# Reshaping a nanobody against dihydroneopterin aldolase

The target is 7,8-dihydroneopterin aldolase from Chloroflexota: MSDKIVITGLQFHMPIGVSAAEREVGQRLRVDMEVSLDLSRAGASDVLEDTVSYAELVDTVLAVAAEMQPRLVEHLAERLAEAILARFPVEQVWLRLLKTPPPLPAAIEAAGVEIVRNA

The starting nanobody is: QVQLVESGGGLVQAGGSLRLSCAASRRIDSVIYGAWFRQAPGKEREFVAKINTYLDTTTYGDSVKGRFTISRDNAEYLVYLQMDSLKPEDTAVYYCAAQTVRLLINDLYAYDYWGQGTQVTVSS

Co-folded model of the target and the binder:
């Protein structure tokens, strides 16, 4: 069991979808993320260098999204997790990536994927 | 108010090199792209290069690919532009620009901050 840094409800709009029309219009996305690391050192020291900045986690998500026009939320989720694990000394990333709302005729608040990736 | 300031421009012979630098008057948080644009007299402003400040991926305009290199460091300057094998056609005012997260979502081509420009003149 590990301590976690938590980001809830990061929202942005980007080109994503199987069809070209979906990518042209874009989709509103929500990211929830938990990154696992030992927070006891920062808790004792009150030193920023002993933890991971959630502001930098958010900026990394947005910087990755800026580079991509993916077809699948699965692909975007994978690349987000990969980037977080590569940039930060964390043990695990939990990530939920949702279209809000999804482009369906049904009345659904959100649909997407949830993944876990380990360092 | 944050201002971008370009330096390193000037007059150079064809085939020569120049290195442009871009500084911000104070730190800009959450810069996703640092970029260079140029504008020759009577022409539209042209994209030259950009760098993603988190991923270090670079993109170049077709007319400069292979000759120009955009880079950054985490110290004094936002971005640099190394310009090699310069041609008279590279003569222009060169502008530094920065795109932050607040404009990323709805206008991927908009830049929040612009410099005033530095003249580069390449003589034959």
């Amino acid at each position: 069991m590990s301590d976690k840094i938590v980001i809830t409800g990061l929202q942005f709009h980007m080109p994503i979808g199987v069809s070209a029309a979906e990518r042209e219009v874009g989709q509103r996305l929500r990211v929830d993320m938990e990154v696992s690391l030992d927070l006891s050192r920062a808790g004792a020291s009150d030193v920023l260098e002993d933890t991971v900045s959630y502001a930098e986690l958010v900026d990394t998500v947005l910087a990755v999204a800026a580079e991509m026009q993916p077809r699948l939320v699965e692909h975007l989720a994978e690349r987000l997790a990969e980037a977080i694990l590569a940039r930060f000394p964390v043990e695990q990333v939990w990530l939920r990536l949702l279209k809000t709302p999804p482009p369906l005729p049904a009345a659904i608040e959100a649909a997407g994927v949830e993944i876990v990736r380990n360092a | 108010q944050v201002q971008l300031v370009e330096s390193g421009g000037g007059l150079v012979q064809a085939g020569g090199s120049l290195r442009l630098s871009c500084a911000a008057s104070r730190r800009i948080d959450s810069v996703i792209y640092g970029a260079w644009f140029r504008q020759a007299p009577g022409k539209e402003r042209e994209f030259v290069a950009k760098i993603n400040t988190y991923l270090d991926t670079t993109t170049y305009g077709d007319s400069v690919k292979g000759r120009f290199t955009i880079s950054r460091d985490n110290a004094e300057y936002l971005v640099y532009l190394q310009m090699d094998s310069l041609k008279p056609e590279d003569t222009a005012v060169y502008y530094c620009a920065a795109q932050t997260v607040r404009l990323l979502i709805n206008d991927l081509y908009a830049y929040d901050y612009w410099g005033q420009g530095t003249q580069v003149t390449v003589s034959s």

The target site combines a helical surface, where acidic D59 and E67 flank nonpolar L62 through A66, with a strand spanning L10 to M14. Numbering is sequential along each chain, without an antibody scheme. All structures and outcomes here are computed, not measured.

Each mutant is compared with its parent, the best design so far.

## N to D at position 52, Y to S at 54, L to E at 55

How does a more acidic, less aromatic CDR2 fare?

Prediction: It underperforms badly in silico, with no reliable pose. In the parent, N52 and L55 contact target E67, while Y54 hydrogen-bonds to target D59. Charge repulsion and the missing ring could both contribute.

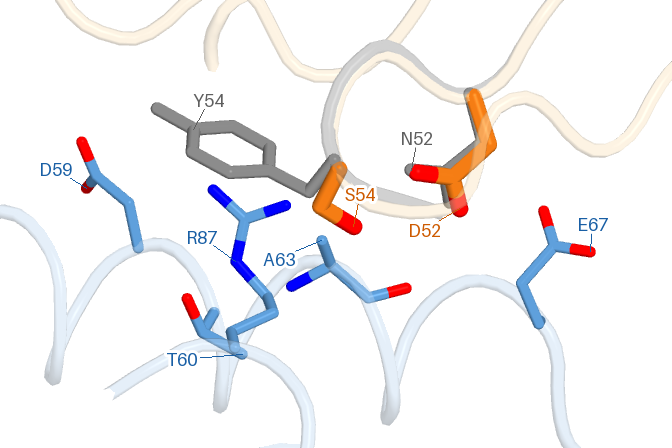
Y to S at 54 and N to D at 52 (old gray, new orange), overlaid on the parent's pose near target D59, E67 and R87 (blue). In every panel, a dashed line is a polar contact in that particular model; a bond that most other predictions lack is treated as absent in the text.

## Y to R at position 54, T to I at 57

What about arginine and isoleucine in CDR2?

Prediction: The pair is strongly disfavored by the calculation. No dependable pose emerges, perhaps because the substitutions remove the hydroxyls that bond to target D59 and E67.

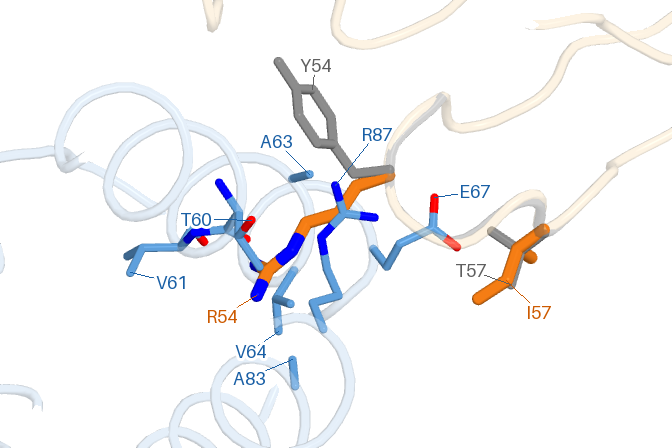
Y to R at 54 and T to I at 57, overlaid on the parent's pose near target A63, E67 and R87.

## I to T at position 105

Does a smaller, polar residue suit this CDR3 position?

Prediction: Predicted affinity is lower. Isoleucine rests against target H13, whereas threonine only grazes target Q11, suggesting a loss of useful nonpolar surface.

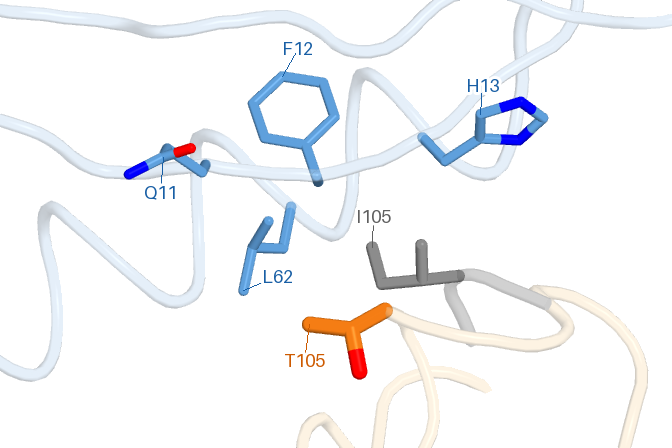
I to T at 105, beside target Q11 and H13.

## Y to P at position 33, N to Y at 52, L to P at 55

What do two prolines and a new ring do to CDR1 and CDR2?

Prediction: They are predicted to be severely damaging, leaving the pose uncertain. All three original residues touch target E67, and proline may also distort the loops.

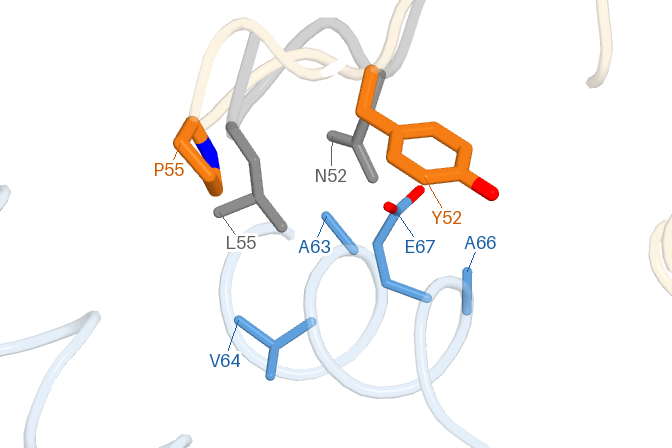
L to P at 55 and N to Y at 52, overlaid on the parent's pose near target V64 and E67.

## I to L at position 105

Does moving a side-chain branch matter?

Prediction: The mutant outperforms in silico and becomes the parent. Leucine trades packing against target H13 for glancing contact with Q11 and F12, which does not readily explain the gain.

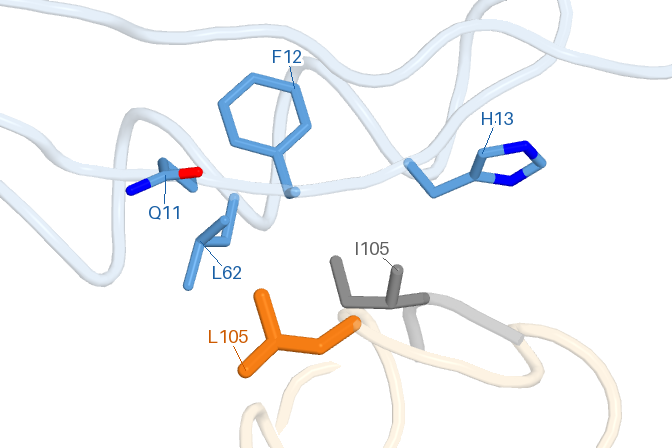
I to L at 105, beside target Q11, F12 and H13.

## V to Y at position 101

How does an aromatic ring fare at this CDR3 position?

Prediction: The modelled interface deteriorates sharply. Both residues lie against target L62, so the contacts offer no explanation, though tyrosine may be too bulky.

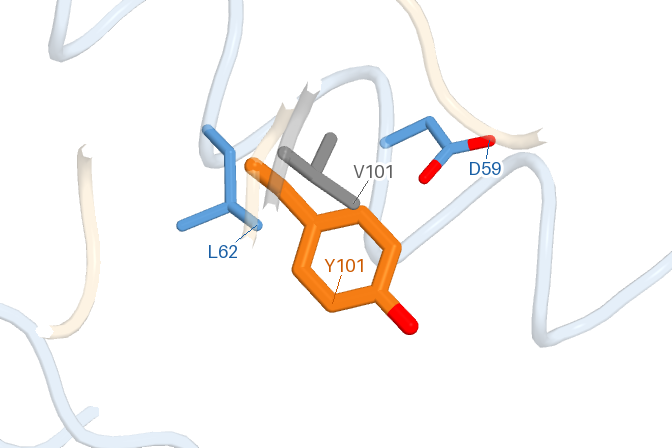
V to Y at 101, beside target D59 and L62.

## S to R at position 30, L to Y at 103, N to S at 106

What happens when a positive charge in CDR1 accompanies two CDR3 substitutions?

Prediction: The combination is disfavored by the calculation. Binder R30 replaces a hydrogen bond to target D59 with a salt bridge, while Y103 and S106 merely brush the target strand. These contacts leave the decline unexplained.

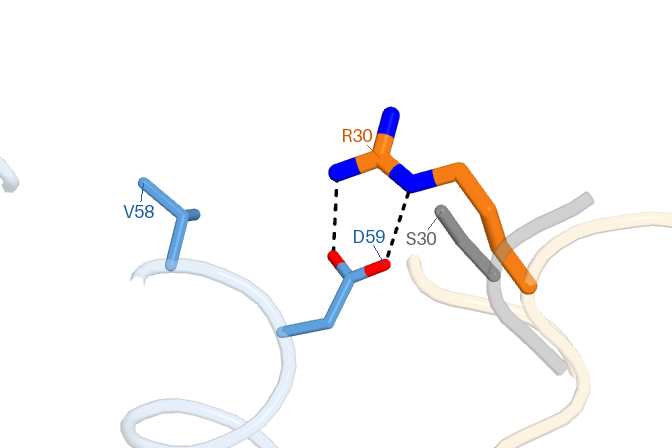
S to R at 30, beside target V58 and D59.

## V to I at position 101, L to Y at 103

What does enlarging two CDR3 side chains do?

Prediction: The mutant underperforms in silico. Binder I101 reaches target D59 as well as L62, while Y103 finds no steady partner. Tyrosine at 103, shared with the previous mutant, is a suspect but is not tested alone.

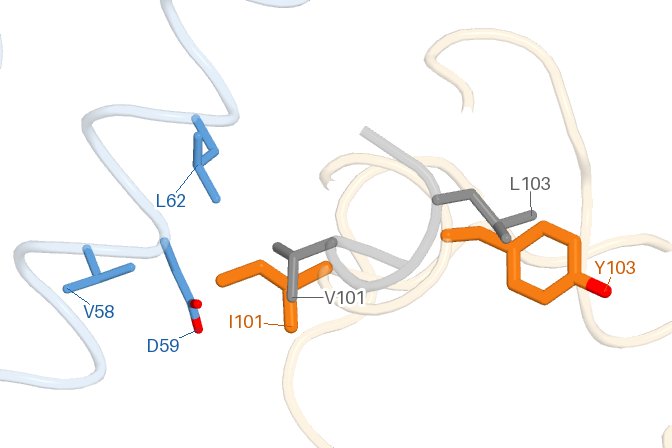
V to I at 101 and L to Y at 103, with target D59 and L62.

## L to E at position 55, L to H at 104, L to A at 108

What follows from replacing three leucines across CDR2 and CDR3?

Prediction: Predicted affinity is far lower, and the nanobody cannot be placed reliably. Binder L55 lies against target V64 and E67 in the parent, so glutamate there may exchange packing for repulsion. The other substitutions could also contribute.

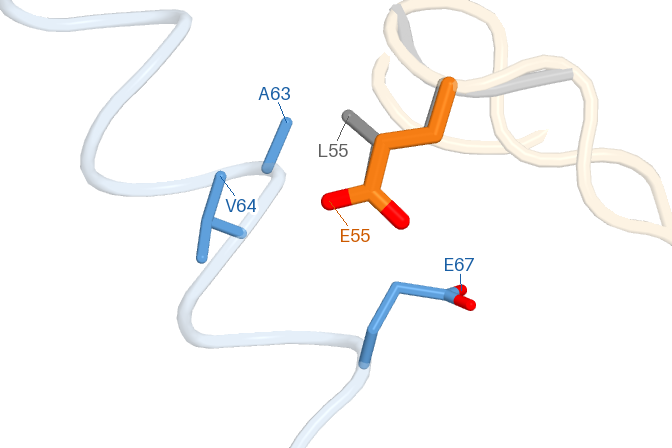
L to E at 55, overlaid on the parent's pose near target V64 and E67.

## N to S at position 106

What does this CDR3 substitution do alone?

Prediction: It is predicted to be tolerated, with essentially no change. Neither residue holds a steady target contact, and the parent stays.

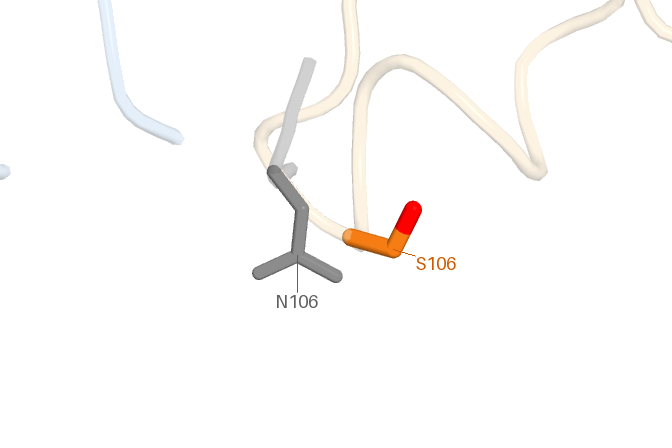
N to S at 106, with no target residue close enough to draw.

## S to R at position 30, I to M at 32, V to I at 101

How do longer side chains in CDR1 and CDR3 fare together?

Prediction: The modelled interface improves greatly, making this the new parent. Binder R30 forms a salt bridge with target D59, flexible M32 reaches target A66 as well as A63, and I101 spans target D59 and L62.

The pose also shifts: binder L103 settles against target F12 and L62 and makes a backbone-to-backbone hydrogen bond with H13. Engaging both helix and strand may explain the gain, but no single substitution can take the credit.

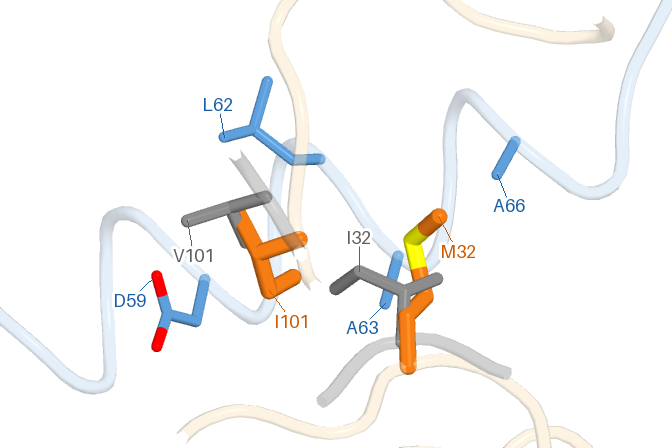
I to M at 32 and V to I at 101, beside target D59, L62, A63 and A66.

## R to N at position 30, Y to E at 33, L to G at 55

What about smaller residues and a more negative charge across CDR1 and CDR2?

Prediction: The calculation strongly disfavors them and finds no trustworthy pose. The substitutions remove the charge paired with target D59 and the side chain covering V64, and may put an acid beside target E67.

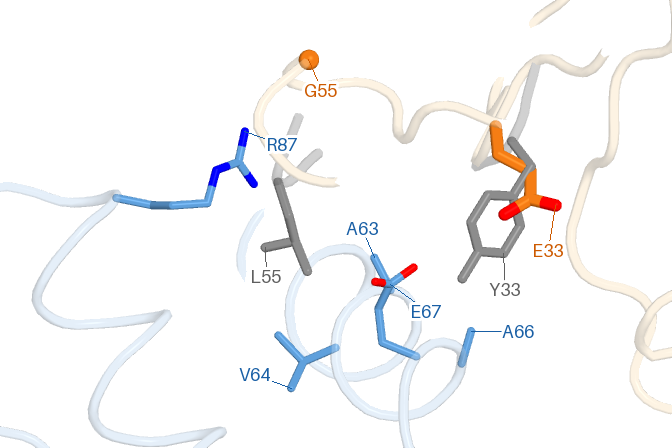
Y to E at 33 and L to G at 55, overlaid on the parent's pose near target V64, A66 and E67.

## R to S at position 30, L to I at 103

What if serine returns to CDR1 while a CDR3 leucine becomes its isomer?

Prediction: Predicted affinity is much lower. The salt bridge to target D59 disappears, and binder I103 only skims target F12 and L62, without the backbone bond to H13. Either loss could matter.

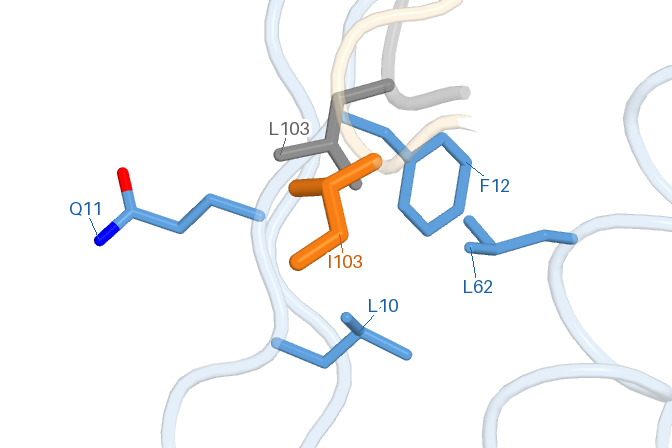
L to I at 103, beside target Q11, F12 and L62.

## Y to F at position 54

What does removing one CDR2 hydroxyl do?

Prediction: The modelled interface deteriorates. The ring still meets target D59 and A63, but loses its hydrogen bond to D59 and its packing against target R87. The hydroxyl appears useful beside this acid.

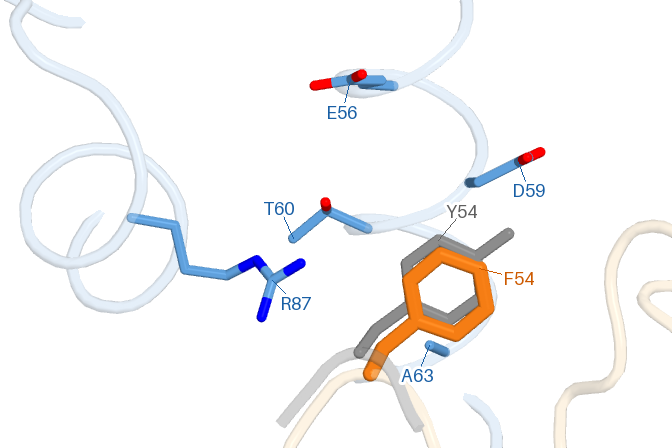
Y to F at 54, beside target D59, A63 and R87.

## L to S at position 104, N to S at 106

How do two serines in CDR3 fare?

Prediction: They are predicted to be advantageous and are carried forward. Binder S104 largely gives up leucine's contact with target H13, while S106 trades packing against target P15 for a hydrogen bond to H13. Binder L108 also gains contact with target A66. Serine at 106 is neutral in the earlier parent, so any benefit may depend on the shifted pose or on S104.

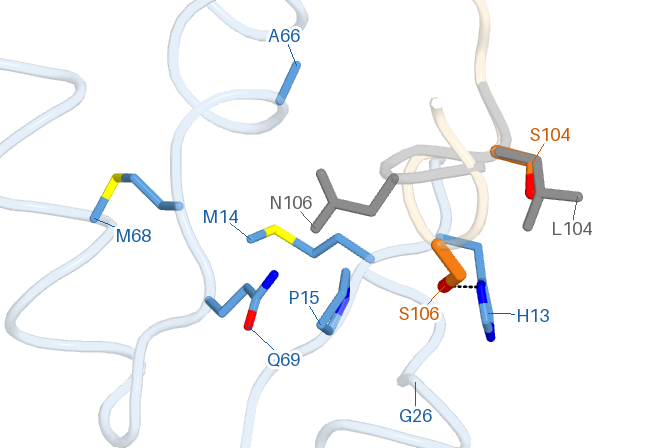
N to S at 106 and L to S at 104, beside target H13, M14 and P15.

## S to N at position 104, L to V at 105

What if one CDR3 residue grows while its neighbor shrinks?

Prediction: This mutant underperforms in silico. Binder N104 gains a hydrogen bond to target H13, but V105 lacks leucine's contact with target F12, which binder L103 also loses. The lost packing may outweigh the new bond.

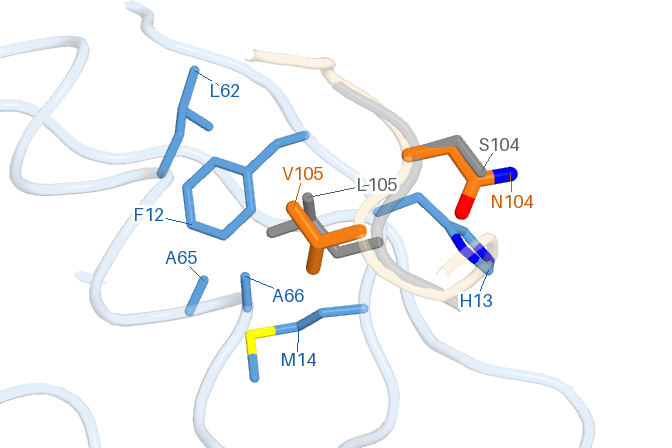
L to V at 105 and S to N at 104, beside target F12, H13 and M14.

## L to T at position 105

How does threonine fare here in the current pose?

Prediction: It is predicted to be damaging. The backbone bond to target H13 survives, but packing against target F12, M14 and A65 goes, as does binder S106's hydrogen bond. Threonine seems too short and polar for this patch.

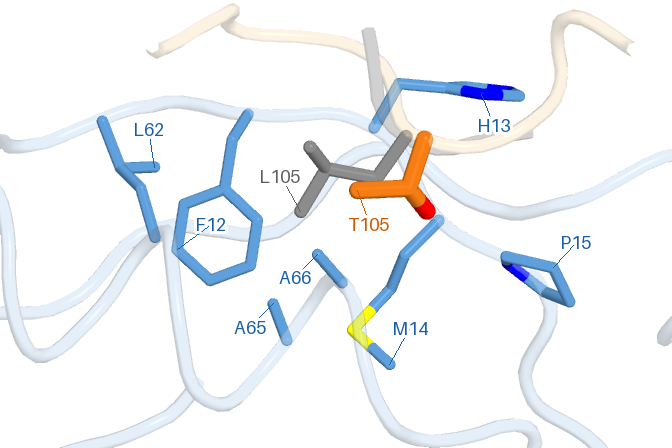
L to T at 105, beside target F12, H13, M14 and A65.

## The final design

The best design is the mutant that introduces S104 and S106, and it also inherits R30, M32, I101 and L105. It far outperforms the start in silico, with a confidently modelled interface.

Its sequence is: QVQLVESGGGLVQAGGSLRLSCAASRRIDRVMYGAWFRQAPGKEREFVAKINTYLDTTTYGDSVKGRFTISRDNAEYLVYLQMDSLKPEDTAVYYCAAQTIRLSLSDLYAYDYWGQGTQVTVSS

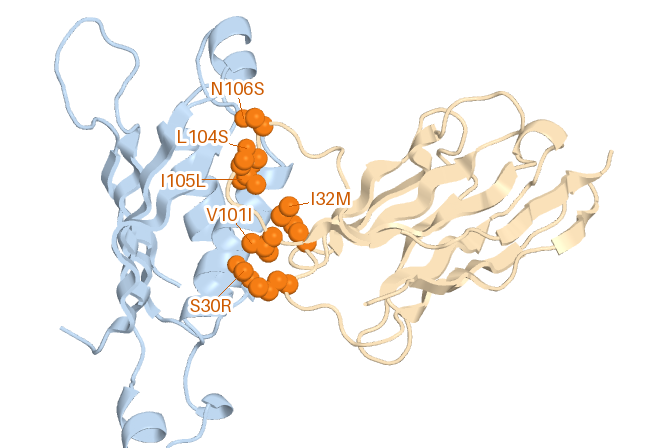
The final complex, with the target pale blue, the binder pale orange and the substituted side chains as orange spheres.

## What this target wants

On the helix, the predictions favor partners for both acids: positively charged R30 and the Y54 hydroxyl for target D59, and hydrogen-bond donors Y33, N52 and T57 for target E67. Medium-sized hydrophobic residues at binder positions 32, 55, 101 and 108 cover the surface between them. Much of this evidence comes from combined substitutions.

Along the strand, the predictions favor leucines at binder positions 103 and 105, with side chains against target F12 and backbones bonded to H13, accompanied by small serines at binder positions 104 and 106.

They disfavor tyrosine at binder position 101, phenylalanine at 54 and threonine at 105, as well as combinations that replace L103 or bring acids or prolines into positions 33, 52 and 55.